The target was large ribosomal subunit protein uL18.

Target sequence: MSIGKNVARLRRAKSTRVHIRKLGVPRLSVLRTGRHLYAQIFTADGSKVIAAANTLQSQVKDGLKNGKNSLAATKVGKLIAERAKAVGVDRIAFDRSGYLYHGRIKILADAARDAGLKF

Starting nanobody, numbered sequentially along the chain: QVQLQESGGGLVQAGGSLRLSCAASGSSITNYLVGWYRQAPGKQRELLASIFTARWIDYADSVKDRFTISRDNAKNTVYLQINSLKPEDTAVYYCNSDLVGGDDDDDDYWGQGTQVTVSS

All structures and binding outcomes described here were computed, and none was measured.

The first variant, L33Y in the binder's CDR1, was predicted to boost binding. Leu33 had packed against the target's Tyr38, and the tyrosine kept that contact while also reaching target Thr33. The larger aromatic side chain probably covered this patch more fully. Elsewhere, a backbone hydrogen bond to target Gln40 passed from binder Ile57 to Arg55, which also settled against target Phe42. Binder Asp58 gained a hydrogen bond to target Gln57, while binder Val100 lost its packing on target Leu31. This variant became the best design so far.

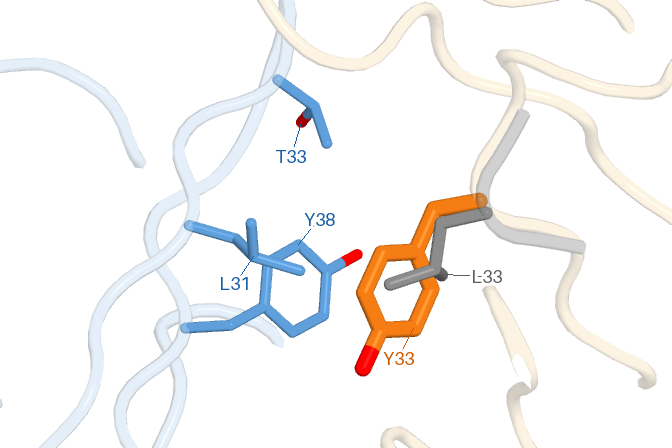
L33Y near target Leu31, Thr33 and Tyr38, with the old side chain in gray, the new one in orange and target residues in blue. Only one of the repeated predictions is pictured each time, with dashes for its possible hydrogen bonds; the text counts only contacts that most of the models share.

With D108E in CDR3, predicted affinity decreased. Aspartate and the longer glutamate both lay against target Arg35 and formed a salt bridge with it, and the variant even added a salt bridge between binder Asp103 and target Arg32. The contacts did not explain the decline, and Asp108 stayed.

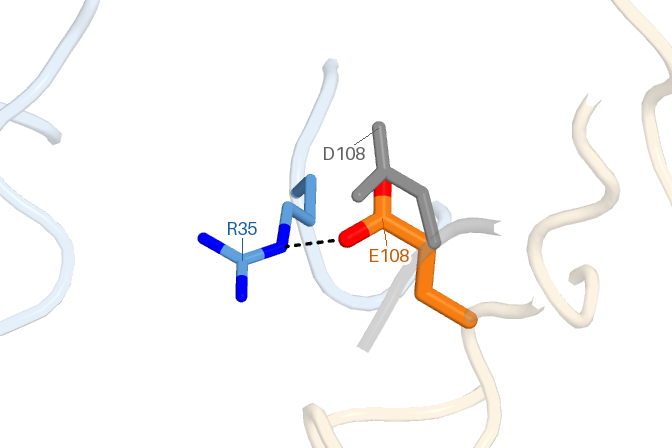
D108E beside target Arg35.

Pairing F52Y in CDR2 with G101R in CDR3 gave a variant that ranked far lower. Binder Phe52 had rested on target Leu31, and Gly101 had made a backbone-to-backbone hydrogen bond with target Arg32. The variant could not be placed reliably on the target, so its contacts were unknown. A hydroxyl might have been unwelcome beside leucine, or a new positive charge beside arginine, but the two effects could not be separated. Neither replacement was kept.

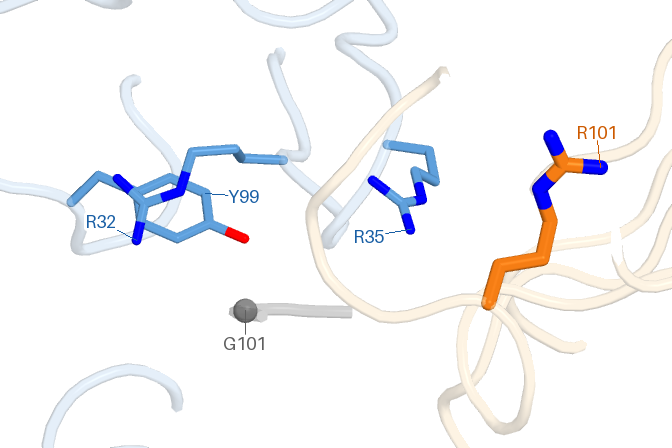
G101R near target Arg32, Arg35 and Tyr99, with the variant laid onto the earlier design's pose.

G102P and D107N, both in CDR3, were together predicted to diminish binding sharply. Binder Gly102 had only grazed the target loop around Arg32, Thr33 and Gly34, whereas Asp107 had formed a salt bridge with target Arg35. No dependable binding geometry emerged for this variant. Proline restricts the backbone and asparagine lacks the charge needed for a salt bridge, so either could have been responsible, and both were dropped.

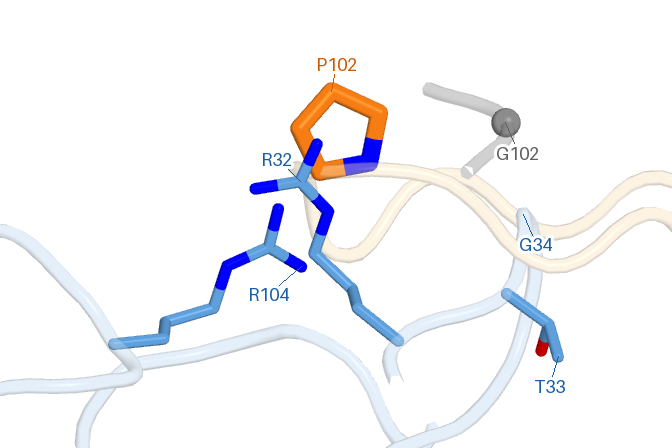
G102P near target Arg32, Thr33, Gly34 and Arg104, with the variant laid onto the earlier design's pose.

The single replacement G101Y was inferior by the score. The tyrosine preserved glycine's backbone hydrogen bond with target Arg32 and added packing on Asn6, in a target helix. Binder Asp104 also gained a salt bridge to target Arg104. Since the added contacts brought no benefit, the cost may have lain in the loop itself, where glycine permits backbone angles that other residues adopt poorly. Gly101 was retained.

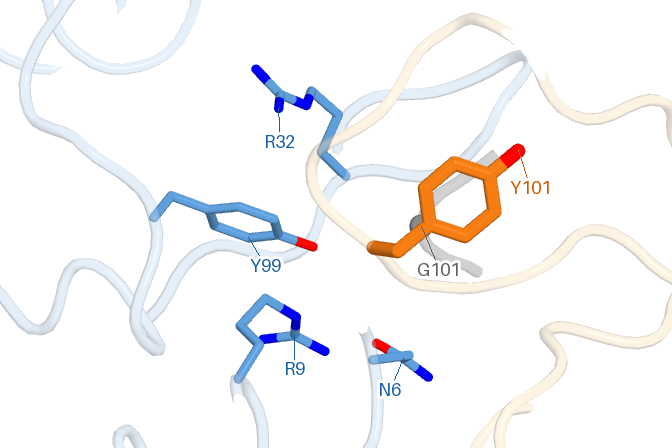
G101Y among target Asn6, Arg9, Arg32 and Tyr99.

Predicted affinity increased with S50H in CDR2. The small serine had made no consistent contact, but the histidine packed against target Tyr38 and Leu56. Its ring plausibly filled unused space between those side chains, enough to outweigh the loss of a backbone hydrogen bond between binder Leu99 and target Gly34. The best design so far now carried Tyr33 and His50.

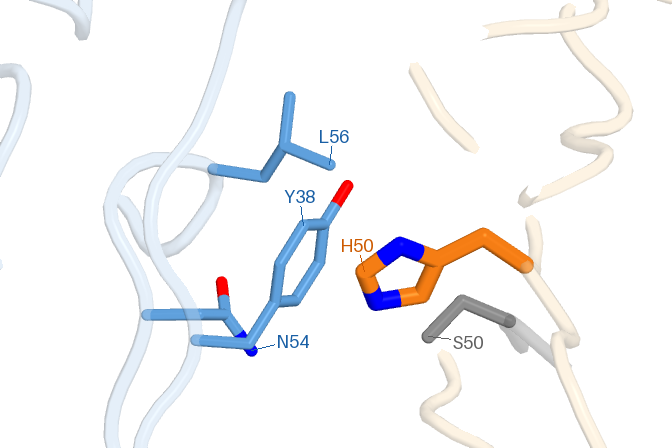
S50H near target Tyr38, Asn54 and Leu56.

W56K, also in CDR2, ranked far lower. Binder Trp56 had spread across the target's strands, touching Ser29, Val30, Leu31, Tyr38, Ala39, Gln40 and Phe42. With lysine there, the prediction failed to settle on a trustworthy complex. A thin, flexible, charged side chain was probably a poor substitute for a broad indole ring on this largely nonpolar patch, and the tryptophan stayed.

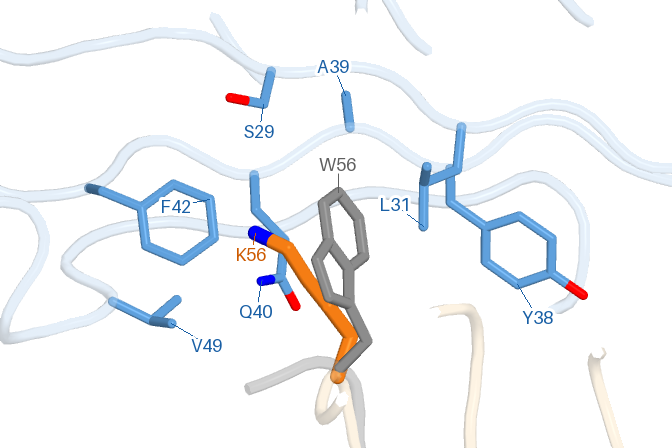
W56K near target Ser29, Leu31, Tyr38, Ala39, Gln40, Phe42 and Val49, with the variant laid onto the earlier design's pose.

The next variant, F52Q, was predicted to diminish binding greatly. Glutamine still touched target Leu31, as phenylalanine had. Binder Tyr33 and Val100 also gained contact with that leucine, and Leu99 recovered its backbone bond to target Gly34. However, binder Arg55 lost its backbone bond to target Gln40, and Trp56 came away from target Ala39. A polar amide likely made a poorer partner for leucine than a phenyl ring, and may have unsettled the rest of CDR2. Phe52 was kept.

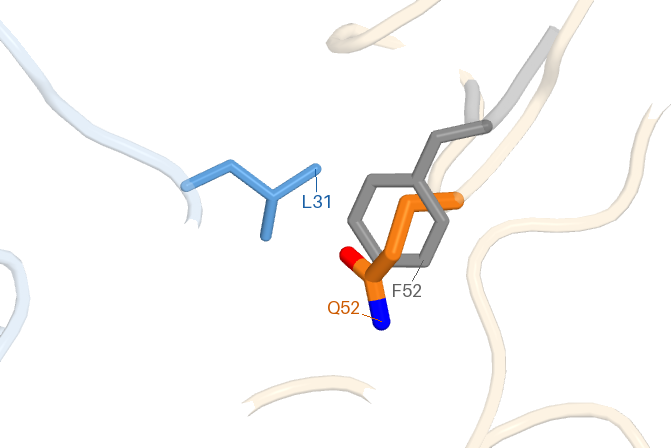
F52Q against target Leu31.

For G101Q, predicted affinity decreased steeply. Glycine's backbone bond to target Arg32 could not be assessed in the variant, whose placement was too uncertain. Every side chain tried at binder position 101 had now appeared in a lower-ranking variant, consistent with a loop that needed glycine's flexibility. Size alone was an unlikely explanation, since the bulkier tyrosine had cost less. The glycine remained.

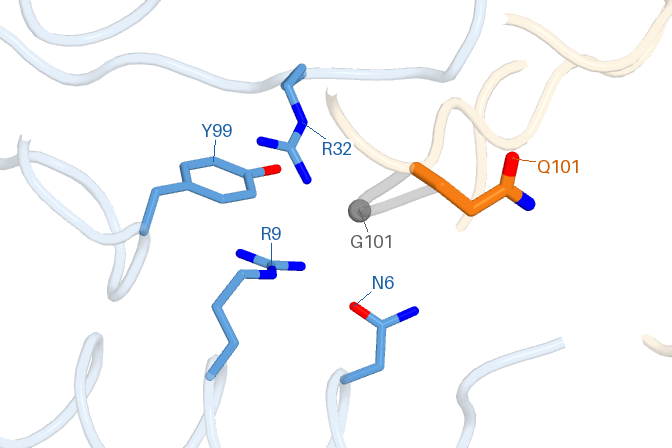
G101Q near target Asn6, Arg9, Arg32 and Tyr99, with the variant laid onto the earlier design's pose.

L99F in CDR3 left predicted binding about the same. Leucine had only brushed the target's N-terminal region and the stretch from Arg32 to Gly34, while phenylalanine packed on target Asn6. Binder Val100 regained target Leu31, but binder Tyr33 lost target Thr33. These gains and losses may have cancelled, and the replacement was not carried forward.

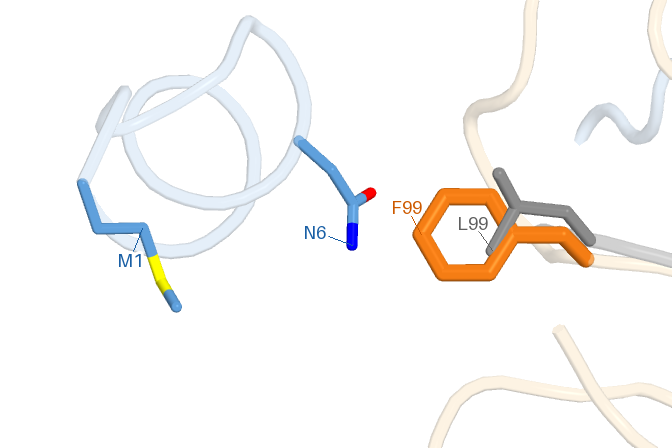
L99F near target Met1 and Asn6.

W56S proved far inferior by the score. Serine was much too small to reproduce the tryptophan's coverage of the target strands from Ser29 to Leu31 and Tyr38 to Phe42, and no credible docked arrangement was found. Because serine is uncharged, the result suggested that losing the large nonpolar surface was damaging even without lysine's charge. Trp56 again stayed.

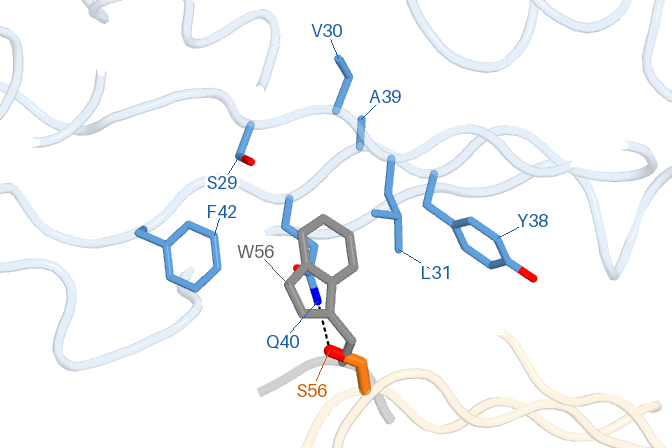
W56S with target Ser29, Val30, Leu31, Tyr38, Ala39, Gln40 and Phe42.

The H50Y variant ranked far below the best design so far. Histidine had fitted against target Tyr38 and Leu56, but with tyrosine the binder had no well-defined position on the target. Taken with the serine result, this hinted at a space that rewarded a compact ring and could not accept a longer one. His50 was retained.

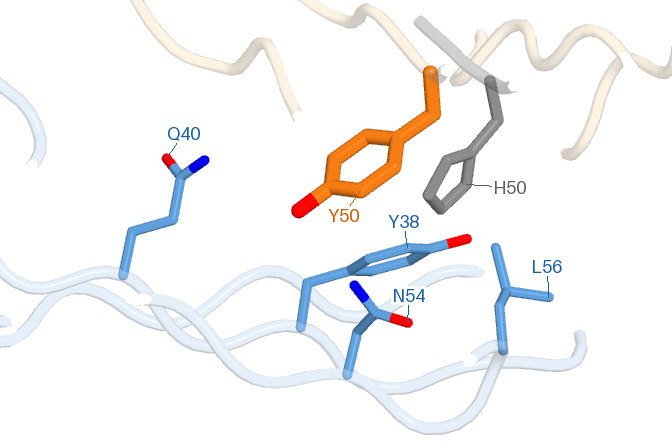
H50Y near target Tyr38, Gln40, Asn54 and Leu56.

Combining W56M with G102V was predicted to diminish binding. Methionine kept the tryptophan's contacts with target Leu31, Gln40 and Phe42 but gave up Ser29, Val30, Tyr38 and Ala39. Valine, replacing a glycine that had hardly touched the target, packed on target Lys5, Arg9 and Tyr99 and made a backbone hydrogen bond to Arg32. Other contacts shifted too, including the loss of binder Arg55's backbone bond to target Gln40. The smaller footprint at position 56 was a plausible cause, although the valine's contribution could not be isolated. Neither replacement was adopted.

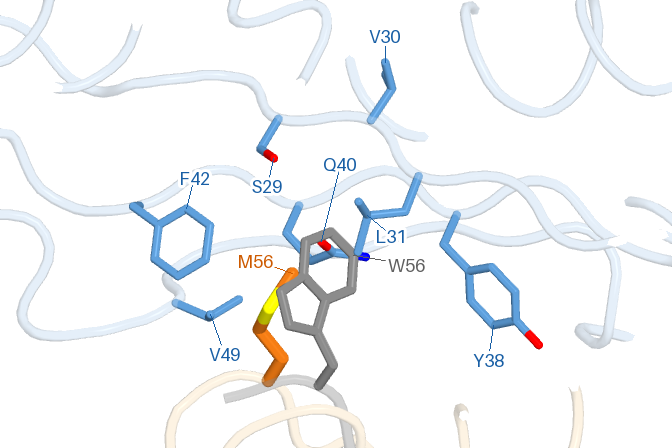
W56M with target Ser29, Val30, Leu31, Tyr38, Gln40, Phe42 and Val49.

D108E was tried again, now alongside His50, and predicted affinity was essentially unchanged. Glutamate once more reproduced aspartate's packing and salt bridge with target Arg35, while binder Tyr33 lost contact with target Thr33. Either acid could evidently reach the arginine, but the extra length had offered no advantage in either background, so Asp108 stayed.

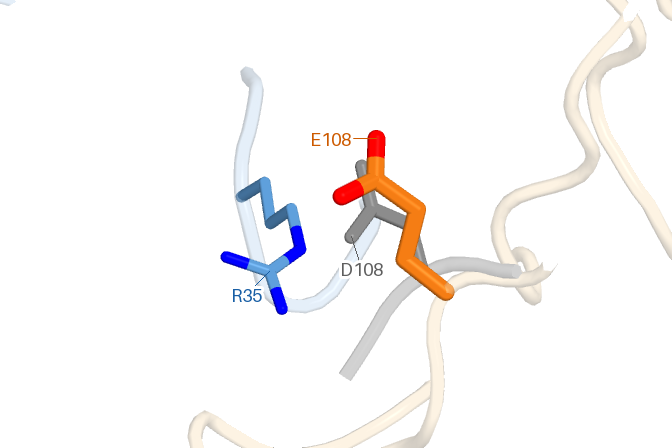
D108E next to target Arg35.

A variant carrying L99V and D104S in CDR3 was markedly inferior by the score. Valine formed a backbone-to-backbone hydrogen bond with target Gly34, where leucine had made only glancing contact. Binder Asp104 had hydrogen-bonded through its backbone to target Lys68, whereas serine merely skimmed Gly34. Removing an acid near a basic surface might have hurt, as might a branched valine that constrained the loop. Neither was tested alone, and both were discarded.

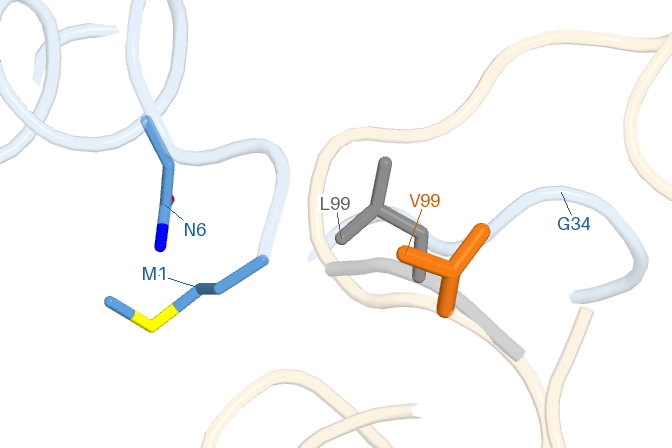
L99V near target Met1, Asn6 and Gly34.

R55L together with I57L, in CDR2, was predicted to boost binding. Leu55 kept the arginine's backbone hydrogen bond to target Gln40 and its packing on Phe42, losing only a hydrogen bond to the backbone of target Gly46. Ile57 had lacked any lasting contact, and Leu57 just grazed Gln40. Leucine may have suited Phe42 while removing a positive charge that, in the starting design, had lain close to target Arg21. Still, the gain belonged to the pair, and both replacements joined the best design so far.

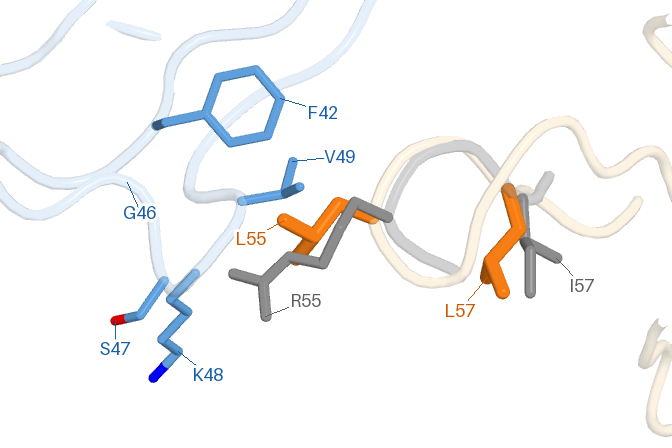
R55L and I57L near target Phe42, Gly46, Ser47, Lys48 and Val49.

The reversion Y33L ranked far lower. Leucine still packed on target Tyr38 but no longer reached target Thr33. In addition, binder His50 lost target Leu56 and binder Leu55 lost target Phe42. This agreed with the first variant and suggested that the tyrosine also helped seat CDR2 against the target. Tyr33 was kept.

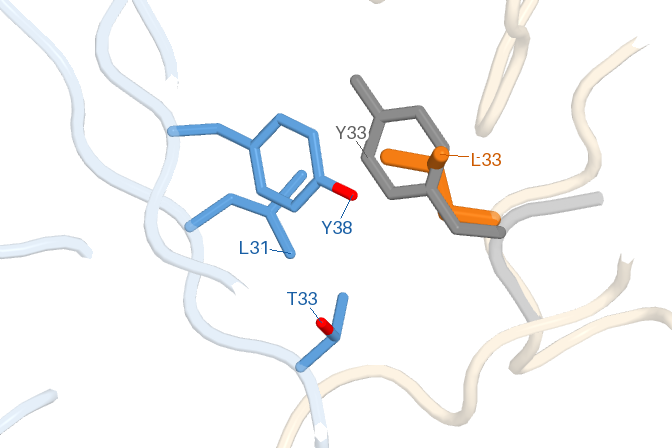
Y33L with target Leu31, Thr33 and Tyr38.

With D98N in CDR3, the score barely moved. Aspartate had hydrogen-bonded to target Thr33 and packed on both Thr33 and Arg35, whereas asparagine kept only the packing on Thr33. The charge and hydrogen bond at this position therefore seemed to contribute little, perhaps because binder Asp107 and Asp108 already paired with Arg35. Asp98 was left in place.

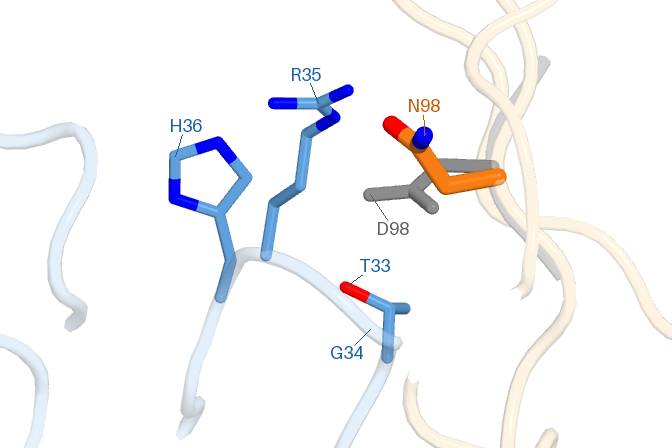
D98N near target Thr33, Gly34, Arg35 and His36.

The best design overall carried L33Y, S50H, R55L and I57L. It ranked far higher than the starting nanobody, although its modelled interface was only moderately certain.

Final sequence: QVQLQESGGGLVQAGGSLRLSCAASGSSITNYYVGWYRQAPGKQRELLAHIFTALWLDYADSVKDRFTISRDNAKNTVYLQINSLKPEDTAVYYCNSDLVGGDDDDDDYWGQGTQVTVSS

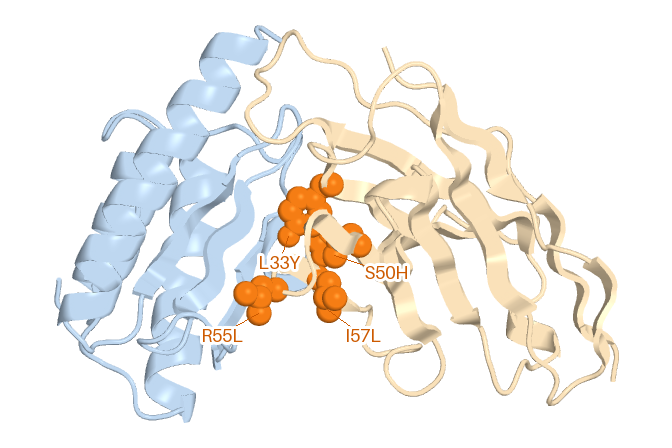
The whole final complex, with the target in pale blue, the binder in pale orange and the side chains that differ from the start as orange spheres.

For this target, the predictions favored ring-shaped side chains over the exposed strands. Binder position 56 needed tryptophan's broad surface across the patch around target Leu31, Tyr38 and Phe42. Position 52 did best with phenylalanine on target Leu31, position 33 with tyrosine spanning target Thr33 and Tyr38, and position 50 with a compact histidine between target Tyr38 and Leu56. Leucines at 55 and 57 were favored as a pair, with the backbone of 55 bonded to target Gln40.

In CDR3, the predictions favored glycine at 101, bonded through its backbone to target Arg32. The best design also kept Asp107 and Asp108 against target Arg35 and Asp104 against target Lys68, though the need for each charge was never isolated. Asparagine at 98 and phenylalanine at 99 were tolerated without gain. The predictions argued against small or charged residues at 56, a polar amide at 52, tyrosine at 50, leucine at 33 and side chains at 101, even one that added contacts.